# A nanobody against the helical surface of FliT

The surface covered by this nanobody is a stretch of helices on the flagellar protein FliT from Thermotogales, where lysines, arginines and acidic residues surround a few leucines and isoleucines. All structures and binding effects described here are computed, and none has been measured.

Target sequence: MLNFKRKLSKVLDLTKELYEILNHMLDSDLTDEEHLKRFDEVLTLRGKILKELKDSKNVPRNLDNMRIEIENYERRIVERLRLMKEKMLKELETNSQTLEILKKYSKVFRVSDDRLKTKFDKEA

Starting nanobody: QVQLVESGGGLVRTGGSLRLSCAASGSISDIRSMKWYRQAPGLQREWIATIFSDGDIWYASSVEGRFTGSRENEETVYLYLNNLEPEDTAVYYCEVSLSGSVPSYWGQGTQVTVSS

Predicted complex (target, then binder):
């Protein structure tokens, strides 16, 4: 059915776009909220189209090459997402250690100022 | 380089209608899609519609049934806003994605204001 082929072609294009955005984010700082938001928006639209394909009847025969290409991009995306996750976890560990040190200093400051304990303990 | 120009915004009463247009120019090859977004002050931008090169159109649930996209040609798309409500007040943006290209391209936006 022509509608099935057209929808699958859109899934392929959107899958390529996901890969391109992901690669851009990995080549730059992972804290780029603009590209994460764009990635999520593309993923959402791709999901809507995939749902309609899933509900469709028989799959046209001569679409195997396109399906294989989508699957190849999906494997690449999964690998790149793992790399991004590992990078973000390492950054989070570093930031968590810094936060614990800062919390420790804040605690010491509040305890060491007994005369201001009641009035300033809200700020430190 | 791609340049985008949105137009057709304005002030309209509740229940009114507007037609927005977006025209792309410059080095336009392999347009993947043209998309509509909107952003109200203090809110995150919201995806509204994606118009694919074959003219097929997909909408966000928030506007489905009220907004209609159309494609005049490879570089020009429209968004028809019907039954407008005050909540539709926002700057409306067009975005173009080219195949194999990051970043995408955005226009300056066109203001839509819906009065009660």
């Amino acid at each position: 059915m022509l509608n099935f082929k057209r929808k699958l072609s859109k899934v392929l294009d959107l899958t390529k776009e996901l890969y391109e955005i992901l690669n851009h984010m990995l080549d730059s700082d992972l804290t780029d909220e603009e590209h994460l938001k764009r990635f999520d928006e593309v993923l959402t639209l791709r999901g809507k189209i995939l749902k309609e394909l899933k509900d469709s009847k028989n799959v046209p025969r001569n679409l195997d090459n396109m399906r294989i290409e989508i699957e190849n991009y999906e494997r690449r995306i999964v690998e790149r997402l793992r790399l991004m996750k590992e990078k973000m976890l390492k950054e989070l560990e570093t930031n968590s250690q810094t936060l614990e040190i800062l919390k420790k200093y804040s605690k010491v400051f509040r305890v060491s100022d007994d005369r201001l304990k009641t009035k300033f303990d809200k700020e430190a | 380089q791609v340049q985008l120009v949105e137009s057709g915004g304005g002030l309209v009463r509740t229940g009114g209608s507007l037609r927005l247009s977006c025209a792309a120019s410059g080095s336009i090859s392999d347009i993947r899609s043209m998309k509509w977004y909107r952003q109200a002050p203090g809110l995150q931008r919201e995806w509204i519609a994606t118009i694919f090169s074959d003219g097929d159109i997909w909408y966000a649930s928030s506007v489905e049934g009220r907004f209609t996209g159309s494609r005049e040609n490879e570089e020009t798309v429209y968004l028809y806003l019907n039954n407008l409500e005050p909540e539709d007040t926002a700057v409306y943006y067009c975005e173009v994605s080219l195949s194999g290209s990051v970043p995408s391209y955005w226009g300056q936006g066109t203001q839509v204001t819906v009065s009660s």

Numbering runs sequentially along each chain, without an antibody numbering scheme. Every swap is in the nanobody, and each variant is built on and compared with the baseline, the best design so far.

## The CDR3 edge and the CDR2 face

What does p.Val102Ile do in CDR3? Computed binding stays about level. The binder's valine rests against target Glu20 and His24, and the longer isoleucine also reaches Ile21. That contact brings no clear benefit, so the baseline stands.

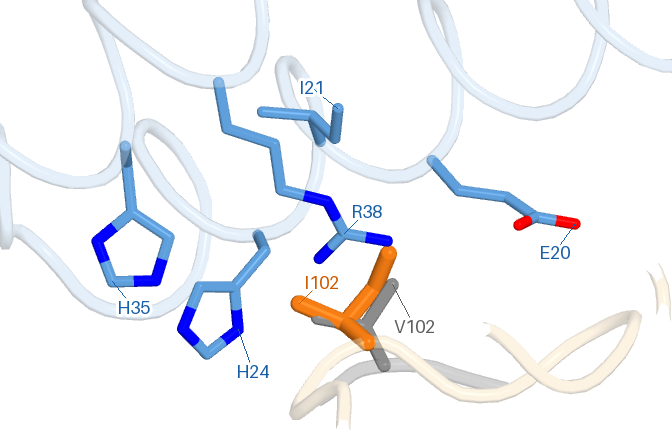
Close-up of p.Val102Ile with target Glu20, Ile21 and His24, showing the old side chain in gray, the new in orange and target residues in blue. Each close-up shows one of several predicted models, with close polar atoms joined by dashes; the discussion ignores those that don't recur across predictions.

How does p.Asp54Asn fare in CDR2? It scores far below the baseline. The aspartate forms salt bridges with target Arg6 and Lys10, whereas the variant cannot be placed reliably on the target. Asparagine is similar in size but neutral, which suggests that the negative charge matters.

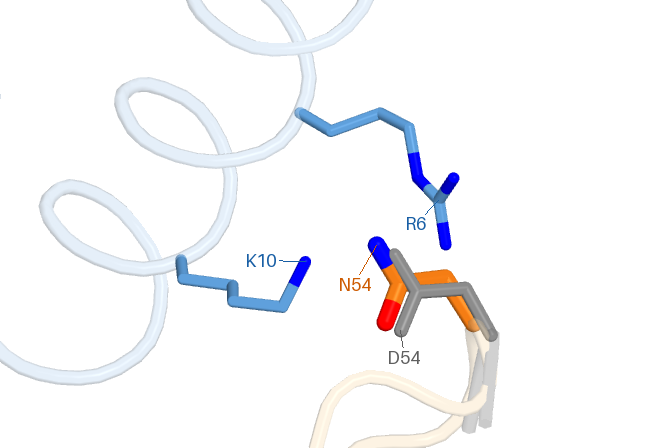
p.Asp54Asn laid onto the earlier pose, with target Arg6 and Lys10.

What follows from p.Thr50Ile and p.Trp58Met in CDR2, with p.Gly100Tyr in CDR3? The variant comes out behind in the prediction. Ile50 still touches target Leu45, but Met58 keeps only Lys48 and Ile49, giving up the tryptophan's contacts with Leu45 and Glu52. Tyr100 merely grazes target Glu20, to which the glycine backbone was hydrogen-bonded. Binder Asp54 also loses its salt bridge to Arg6. Any of the swaps could contribute.

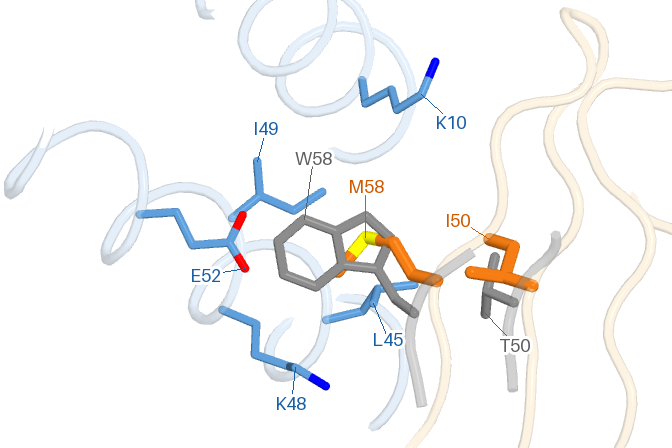
p.Trp58Met and p.Thr50Ile with target Leu45, Lys48, Ile49 and Glu52.

What about p.Ile57Val in CDR2 with p.Ser97Tyr in CDR3? Computed binding goes up, and both swaps enter the baseline. Neither residue at 57 touches the target steadily. Ser97 hydrogen-bonds to target Glu17, while tyrosine lies against Glu17 and hydrogen-bonds to Glu20. Nearby contacts shift too, with binder Trp58 gaining a hydrogen bond to Glu52. A ring that covers one glutamate and bonds to another is a plausible source of the gain, though it is not tested alone.

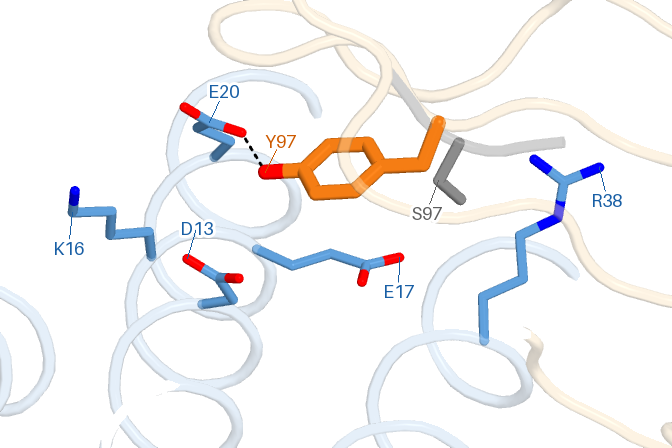
p.Ser97Tyr with target Glu17 and Glu20.

How does p.Trp58Tyr perform with the CDR3 swaps p.Ser101His and p.Val102Ile? The variant scores above the baseline and replaces it. Tyr58 retains the contacts with target Lys10, Leu45 and Ile49 and the hydrogen bond to Glu52, leaving Lys7 but settling against Lys48 and Glu52. His101 only brushes Glu20, as serine did, and Ile102 keeps the valine's partners. Binder Trp47 loses Leu45, and Tyr59 its backbone bond to Lys48. The fit of Tyr58 may explain the gain, but the swaps share the credit.

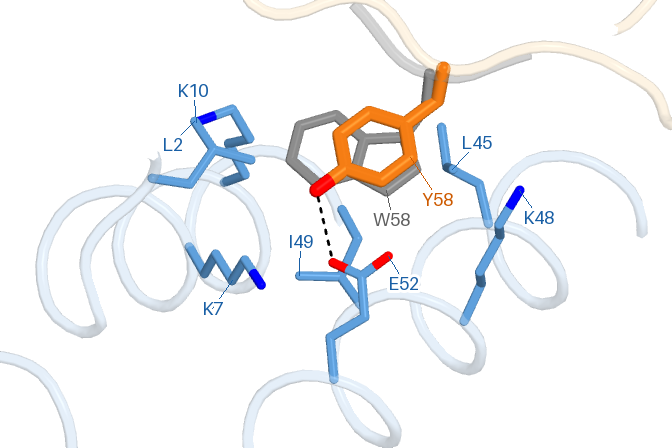
p.Trp58Tyr with target Lys10, Leu45, Lys48, Ile49 and Glu52.

## Side chains along both loops

What happens with p.Tyr97Trp? Predicted binding is essentially unchanged. Tryptophan preserves the packing against target Glu17 and Glu20 and the hydrogen bond to Glu20, and adds Lys16. Either hydrogen-bonding ring appears to suit the site, and tyrosine stays.

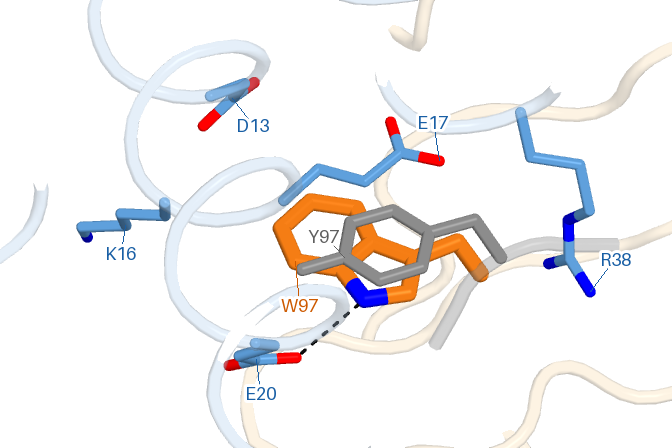
p.Tyr97Trp with target Lys16, Glu17 and Glu20.

Where do p.Phe52Asp and p.Tyr58His in CDR2, with p.Ser104Gln in CDR3, leave the design? They are predicted to impair binding severely. In the baseline, Phe52 covers target Lys10, Leu14, Leu45 and Ile49, Tyr58 shares much of that patch, and Ser104 hydrogen-bonds to Arg38. The variant has no dependable pose. Placing a charge against leucines is probably costly, although the swaps are not separated.

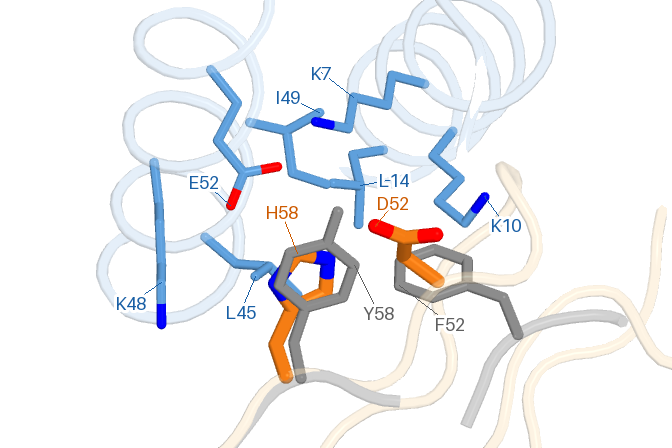
p.Tyr58His and p.Phe52Asp laid onto the earlier pose, with target Lys10, Leu14, Leu45 and Ile49.

What is the effect of p.Ile102Ser? It scores about even with the baseline, which stays. Isoleucine leans on target Glu20 and His24, while serine hardly reaches His24. Packing at this edge seems to contribute little.

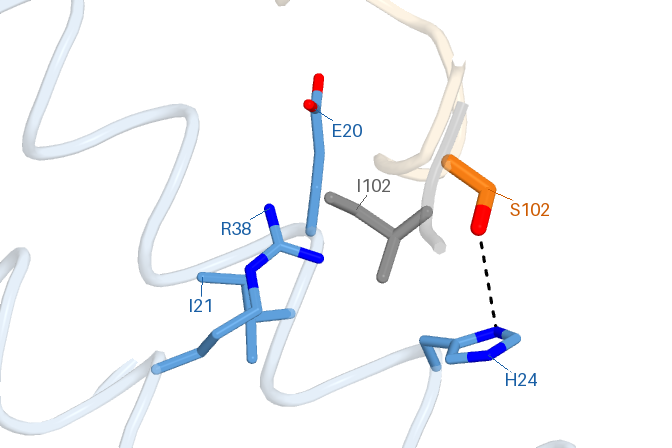
p.Ile102Ser with target Glu20, Ile21 and His24.

And p.Tyr59Ser in CDR2? The prediction hardly moves, and the swap is not kept. Both residues only skim target Lys48, so this ring appears dispensable for the interface.

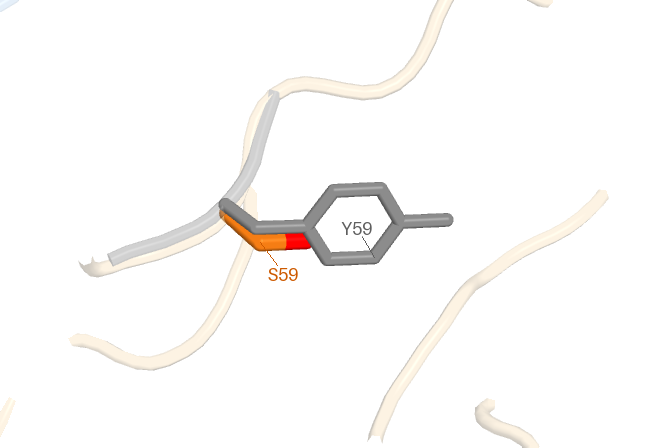
p.Tyr59Ser, with no target residue close enough to be drawn.

How do p.Asp54Arg, p.Tyr97Ile and p.Ser104Thr fare together? Computed binding goes down sharply. No trustworthy pose remains to compare with the old links from Asp54 to target Arg6 and Lys10, Tyr97 to Glu17 and Glu20, and Ser104 to Arg38. Arginine at 54 would face two positive charges, a likely liability, while isoleucine at 97 has no side-chain hydrogen bond to offer.

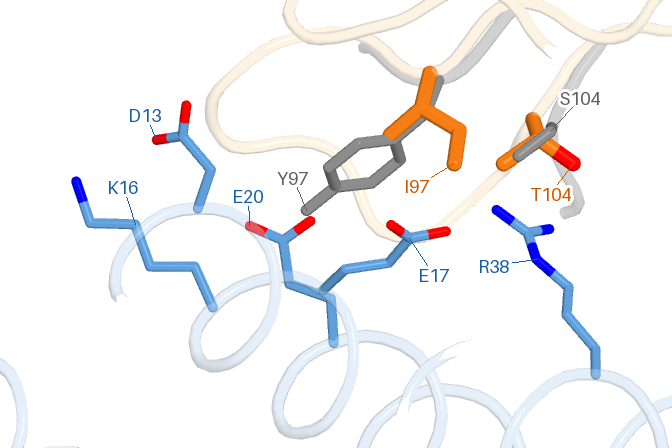
p.Tyr97Ile and p.Ser104Thr laid onto the earlier pose, with target Glu17, Glu20 and Arg38.

What comes of p.Tyr58Phe, p.Tyr97Ser and p.Ile102Val? This variant scores below the baseline. Phe58 holds target Lys10, Leu45 and Ile49 but loses Lys48 and, lacking a hydroxyl, the bond to Glu52. Ser97 only grazes Glu17 and Arg38, with no bond to Glu20, while Val102 keeps the isoleucine's contacts. The two lost tyrosines are the likelier causes, in unknown proportion.

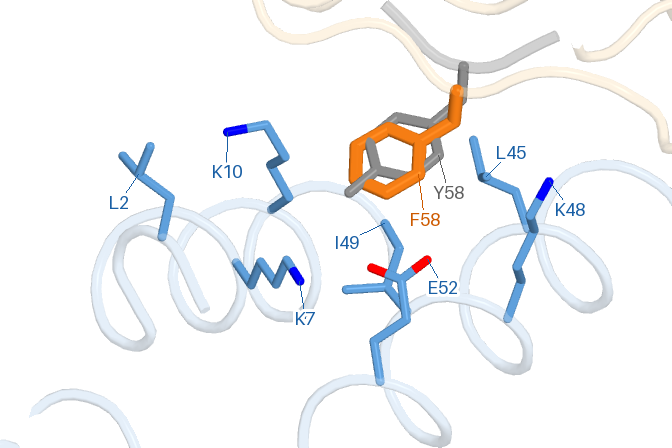
p.Tyr58Phe with target Lys10, Leu45, Ile49 and Glu52.

How does p.Asp56Phe do in CDR2? It is predicted to impair binding. The aspartate forms salt bridges with target Arg6 and Lys10, whereas phenylalanine only rests on Lys10, and binder Tyr58 loses touch with that lysine. Nonpolar contact seems a poor substitute for charge pairing here.

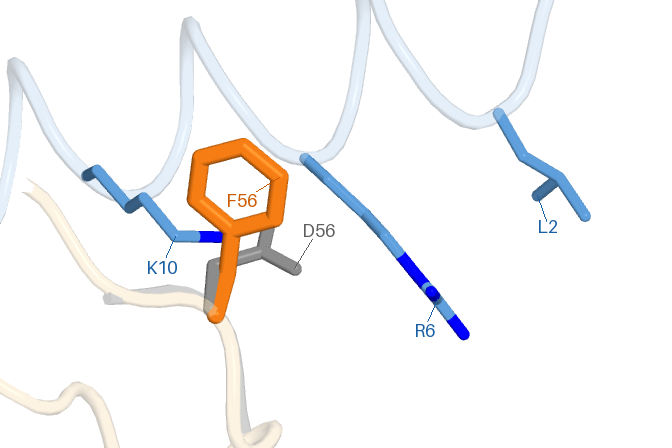
p.Asp56Phe with target Arg6 and Lys10.

What do p.Phe52Gln, p.Tyr59Leu and p.Tyr97Arg produce? The variant comes out far behind in the prediction. It yields no reliable pose, so a hypothetical salt bridge from Arg97 to target Glu17 or Glu20 cannot be assessed. Tyr59 had little contact to lose. Suspicion falls on removing Tyr97 from the glutamates and Phe52 from Leu14, Leu45 and Ile49.

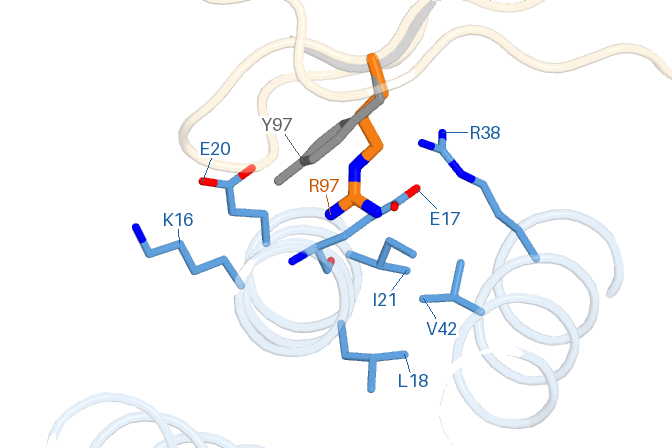
p.Tyr97Arg laid onto the earlier pose, with target Lys16, Glu17 and Glu20.

What does p.Tyr58Arg do alone? It scores far below the baseline. Tyrosine spans target Leu45 and Ile49 and bonds to Glu52, but with arginine the complex cannot be modelled with confidence. Although arginine could pair with Glu52, it would bring positive charge near Lys10 and Lys48 and remove a flat ring from the hydrophobic patch, which may explain the drop.

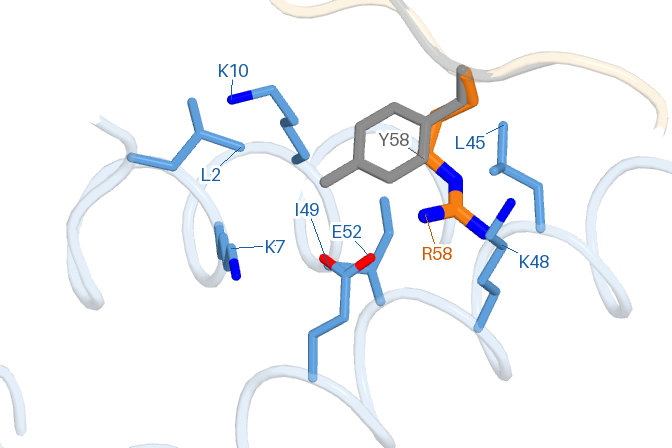
p.Tyr58Arg laid onto the earlier pose, with target Lys10, Leu45, Lys48 and Glu52.

What is the result of p.Tyr97Ala, p.Gly100Ile and p.Ile102Leu, all in CDR3? Computed binding goes down. Ala97 and Leu102 make no steady contact, while Ile100 lies against target Lys16, Glu17 and Glu20 in place of the glycine's backbone bond to Glu20. The pose shifts: binder Asp56 and Tyr58 gain target Lys7, but Lys35 loses its salt bridge to Glu17 and Phe52 leaves Leu14. Changes in one loop can evidently disturb the wider interface.

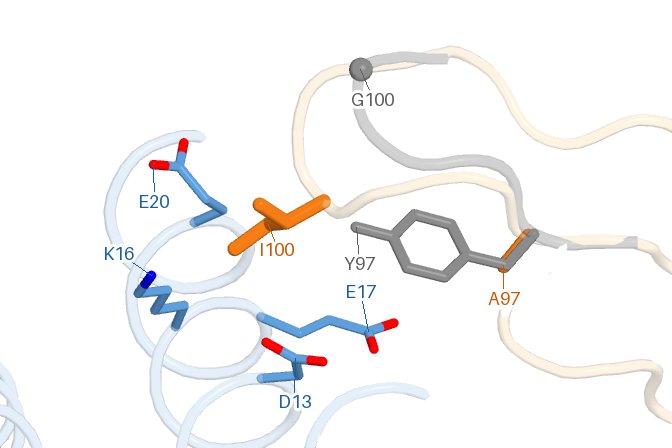
p.Tyr97Ala and p.Gly100Ile, with the old binder laid onto the new pose beside target Lys16, Glu17 and Glu20.

## Around the target's arginines

How does p.Asp56Thr compare? It comes out behind in the prediction. Threonine still touches target Lys10 but lacks the salt bridges to it and Arg6. Since a small polar residue and a large aromatic both fall short, charge is the likely requirement.

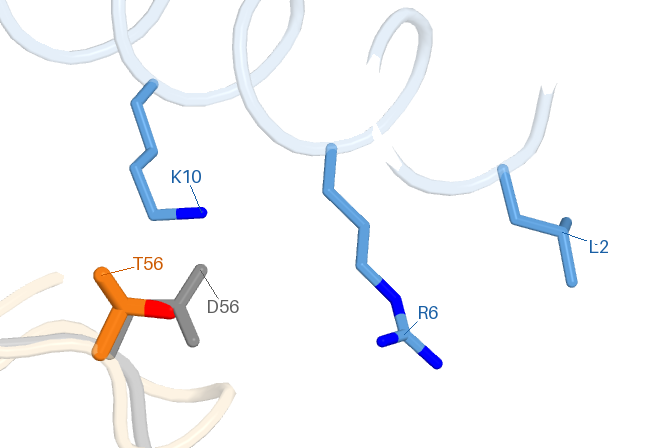
p.Asp56Thr with target Arg6 and Lys10.

What happens when p.Asp54Thr joins p.Ser99Trp in CDR3? The pair scores far below the baseline. Trp99 gains contact with target Asp13 and Lys16, where serine only brushed Glu20. Thr54, however, scarcely reaches Arg6 and Lys10, and the salt bridges vanish. This fits the other replacements of Asp54, though the tryptophan's own effect is unknown.

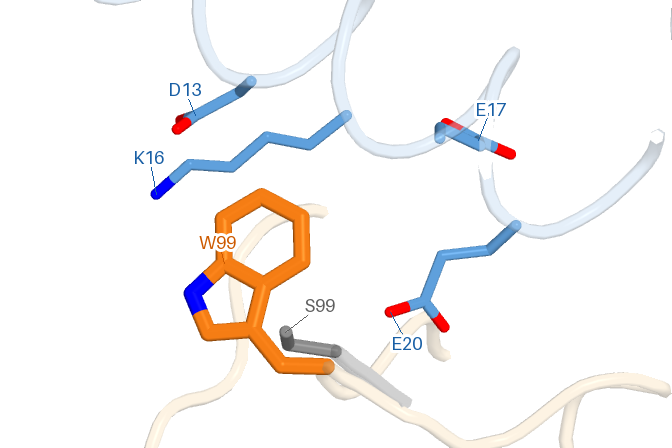
p.Ser99Trp with target Asp13, Lys16 and Glu20.

What does p.Ser104Phe change? Computed binding holds roughly steady, and serine stays. A hydrogen bond to target Arg38 gives way to packing against Ile21 and Arg38, and binder Trp106 also meets Arg38. The gains and losses may simply balance.

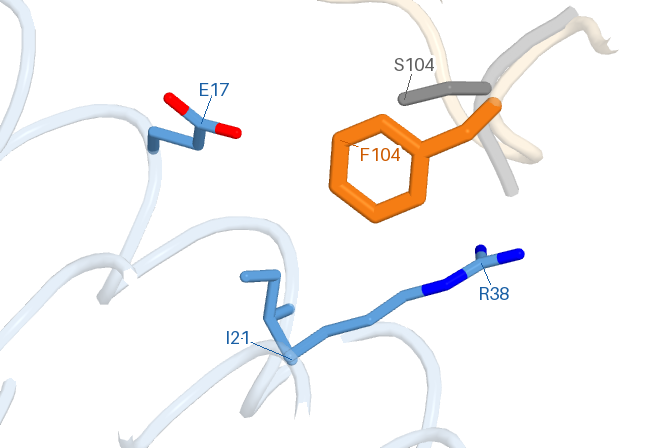
p.Ser104Phe with target Ile21 and Arg38.

How does p.Glu95Trp fare in CDR3? It is predicted to improve binding and becomes the baseline. The glutamate's salt bridge to target Arg38 is replaced by a ring lying against that arginine, possibly a cation–π interaction. Binder Tyr97 gains contact with Lys16 and a hydrogen bond to the Glu17 backbone, and Trp106 bonds to Glu34. Binder Lys35 no longer sits close to the like-charged Arg38. These changes appear to outweigh the lost salt bridge and the lost contacts from Ser104 to Arg38 and Ile102 to His24.

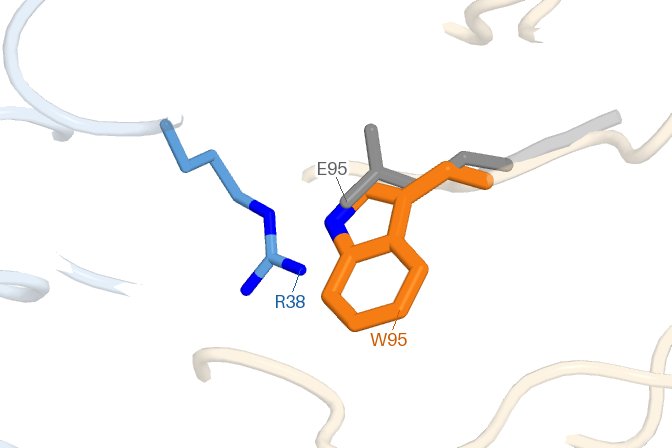
p.Glu95Trp with target Arg38.

## The whole interface

The best design carries p.Ile57Val, p.Trp58Tyr, p.Glu95Trp, p.Ser97Tyr, p.Ser101His and p.Val102Ile. It scores far above the starting nanobody, and its predicted interface is confident.

Final nanobody: QVQLVESGGGLVRTGGSLRLSCAASGSISDIRSMKWYRQAPGLQREWIATIFSDGDVYYASSVEGRFTGSRENEETVYLYLNNLEPEDTAVYYCWVYLSGHIPSYWGQGTQVTVSS

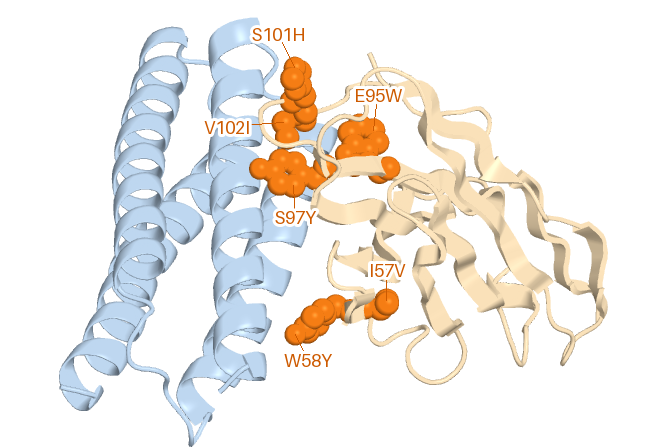
The final complex, with the target in pale blue, the binder in pale orange and side chains that differ from the start as orange spheres.

The predictions favor aspartates at binder positions 54 and 56, facing target Arg6 and Lys10. They also favor aromatic cover for the patch of target Leu14, Leu45 and Ile49, supplied by Phe52 and Tyr58, with the tyrosine hydrogen-bonding to Glu52. The support for Phe52 comes only from combined swaps.

In CDR3, the predictions favor tyrosine or tryptophan at 97 against target Glu17 and Glu20, and tryptophan over glutamate at 95 against Arg38. Binder positions 59, 102 and 104 tolerate the single swaps tried. Binder Arg32, Lys35 and Arg45 pair with target Asp13, Glu17 and Glu34 in the final model, but their importance is untested.

The changes that the predictions disfavor are removing the negative charge at 54 or 56 and putting arginine at 58. Less certainly, they argue against polar residues at 52, nonaromatic residues at 97 and bulky replacements for Gly100.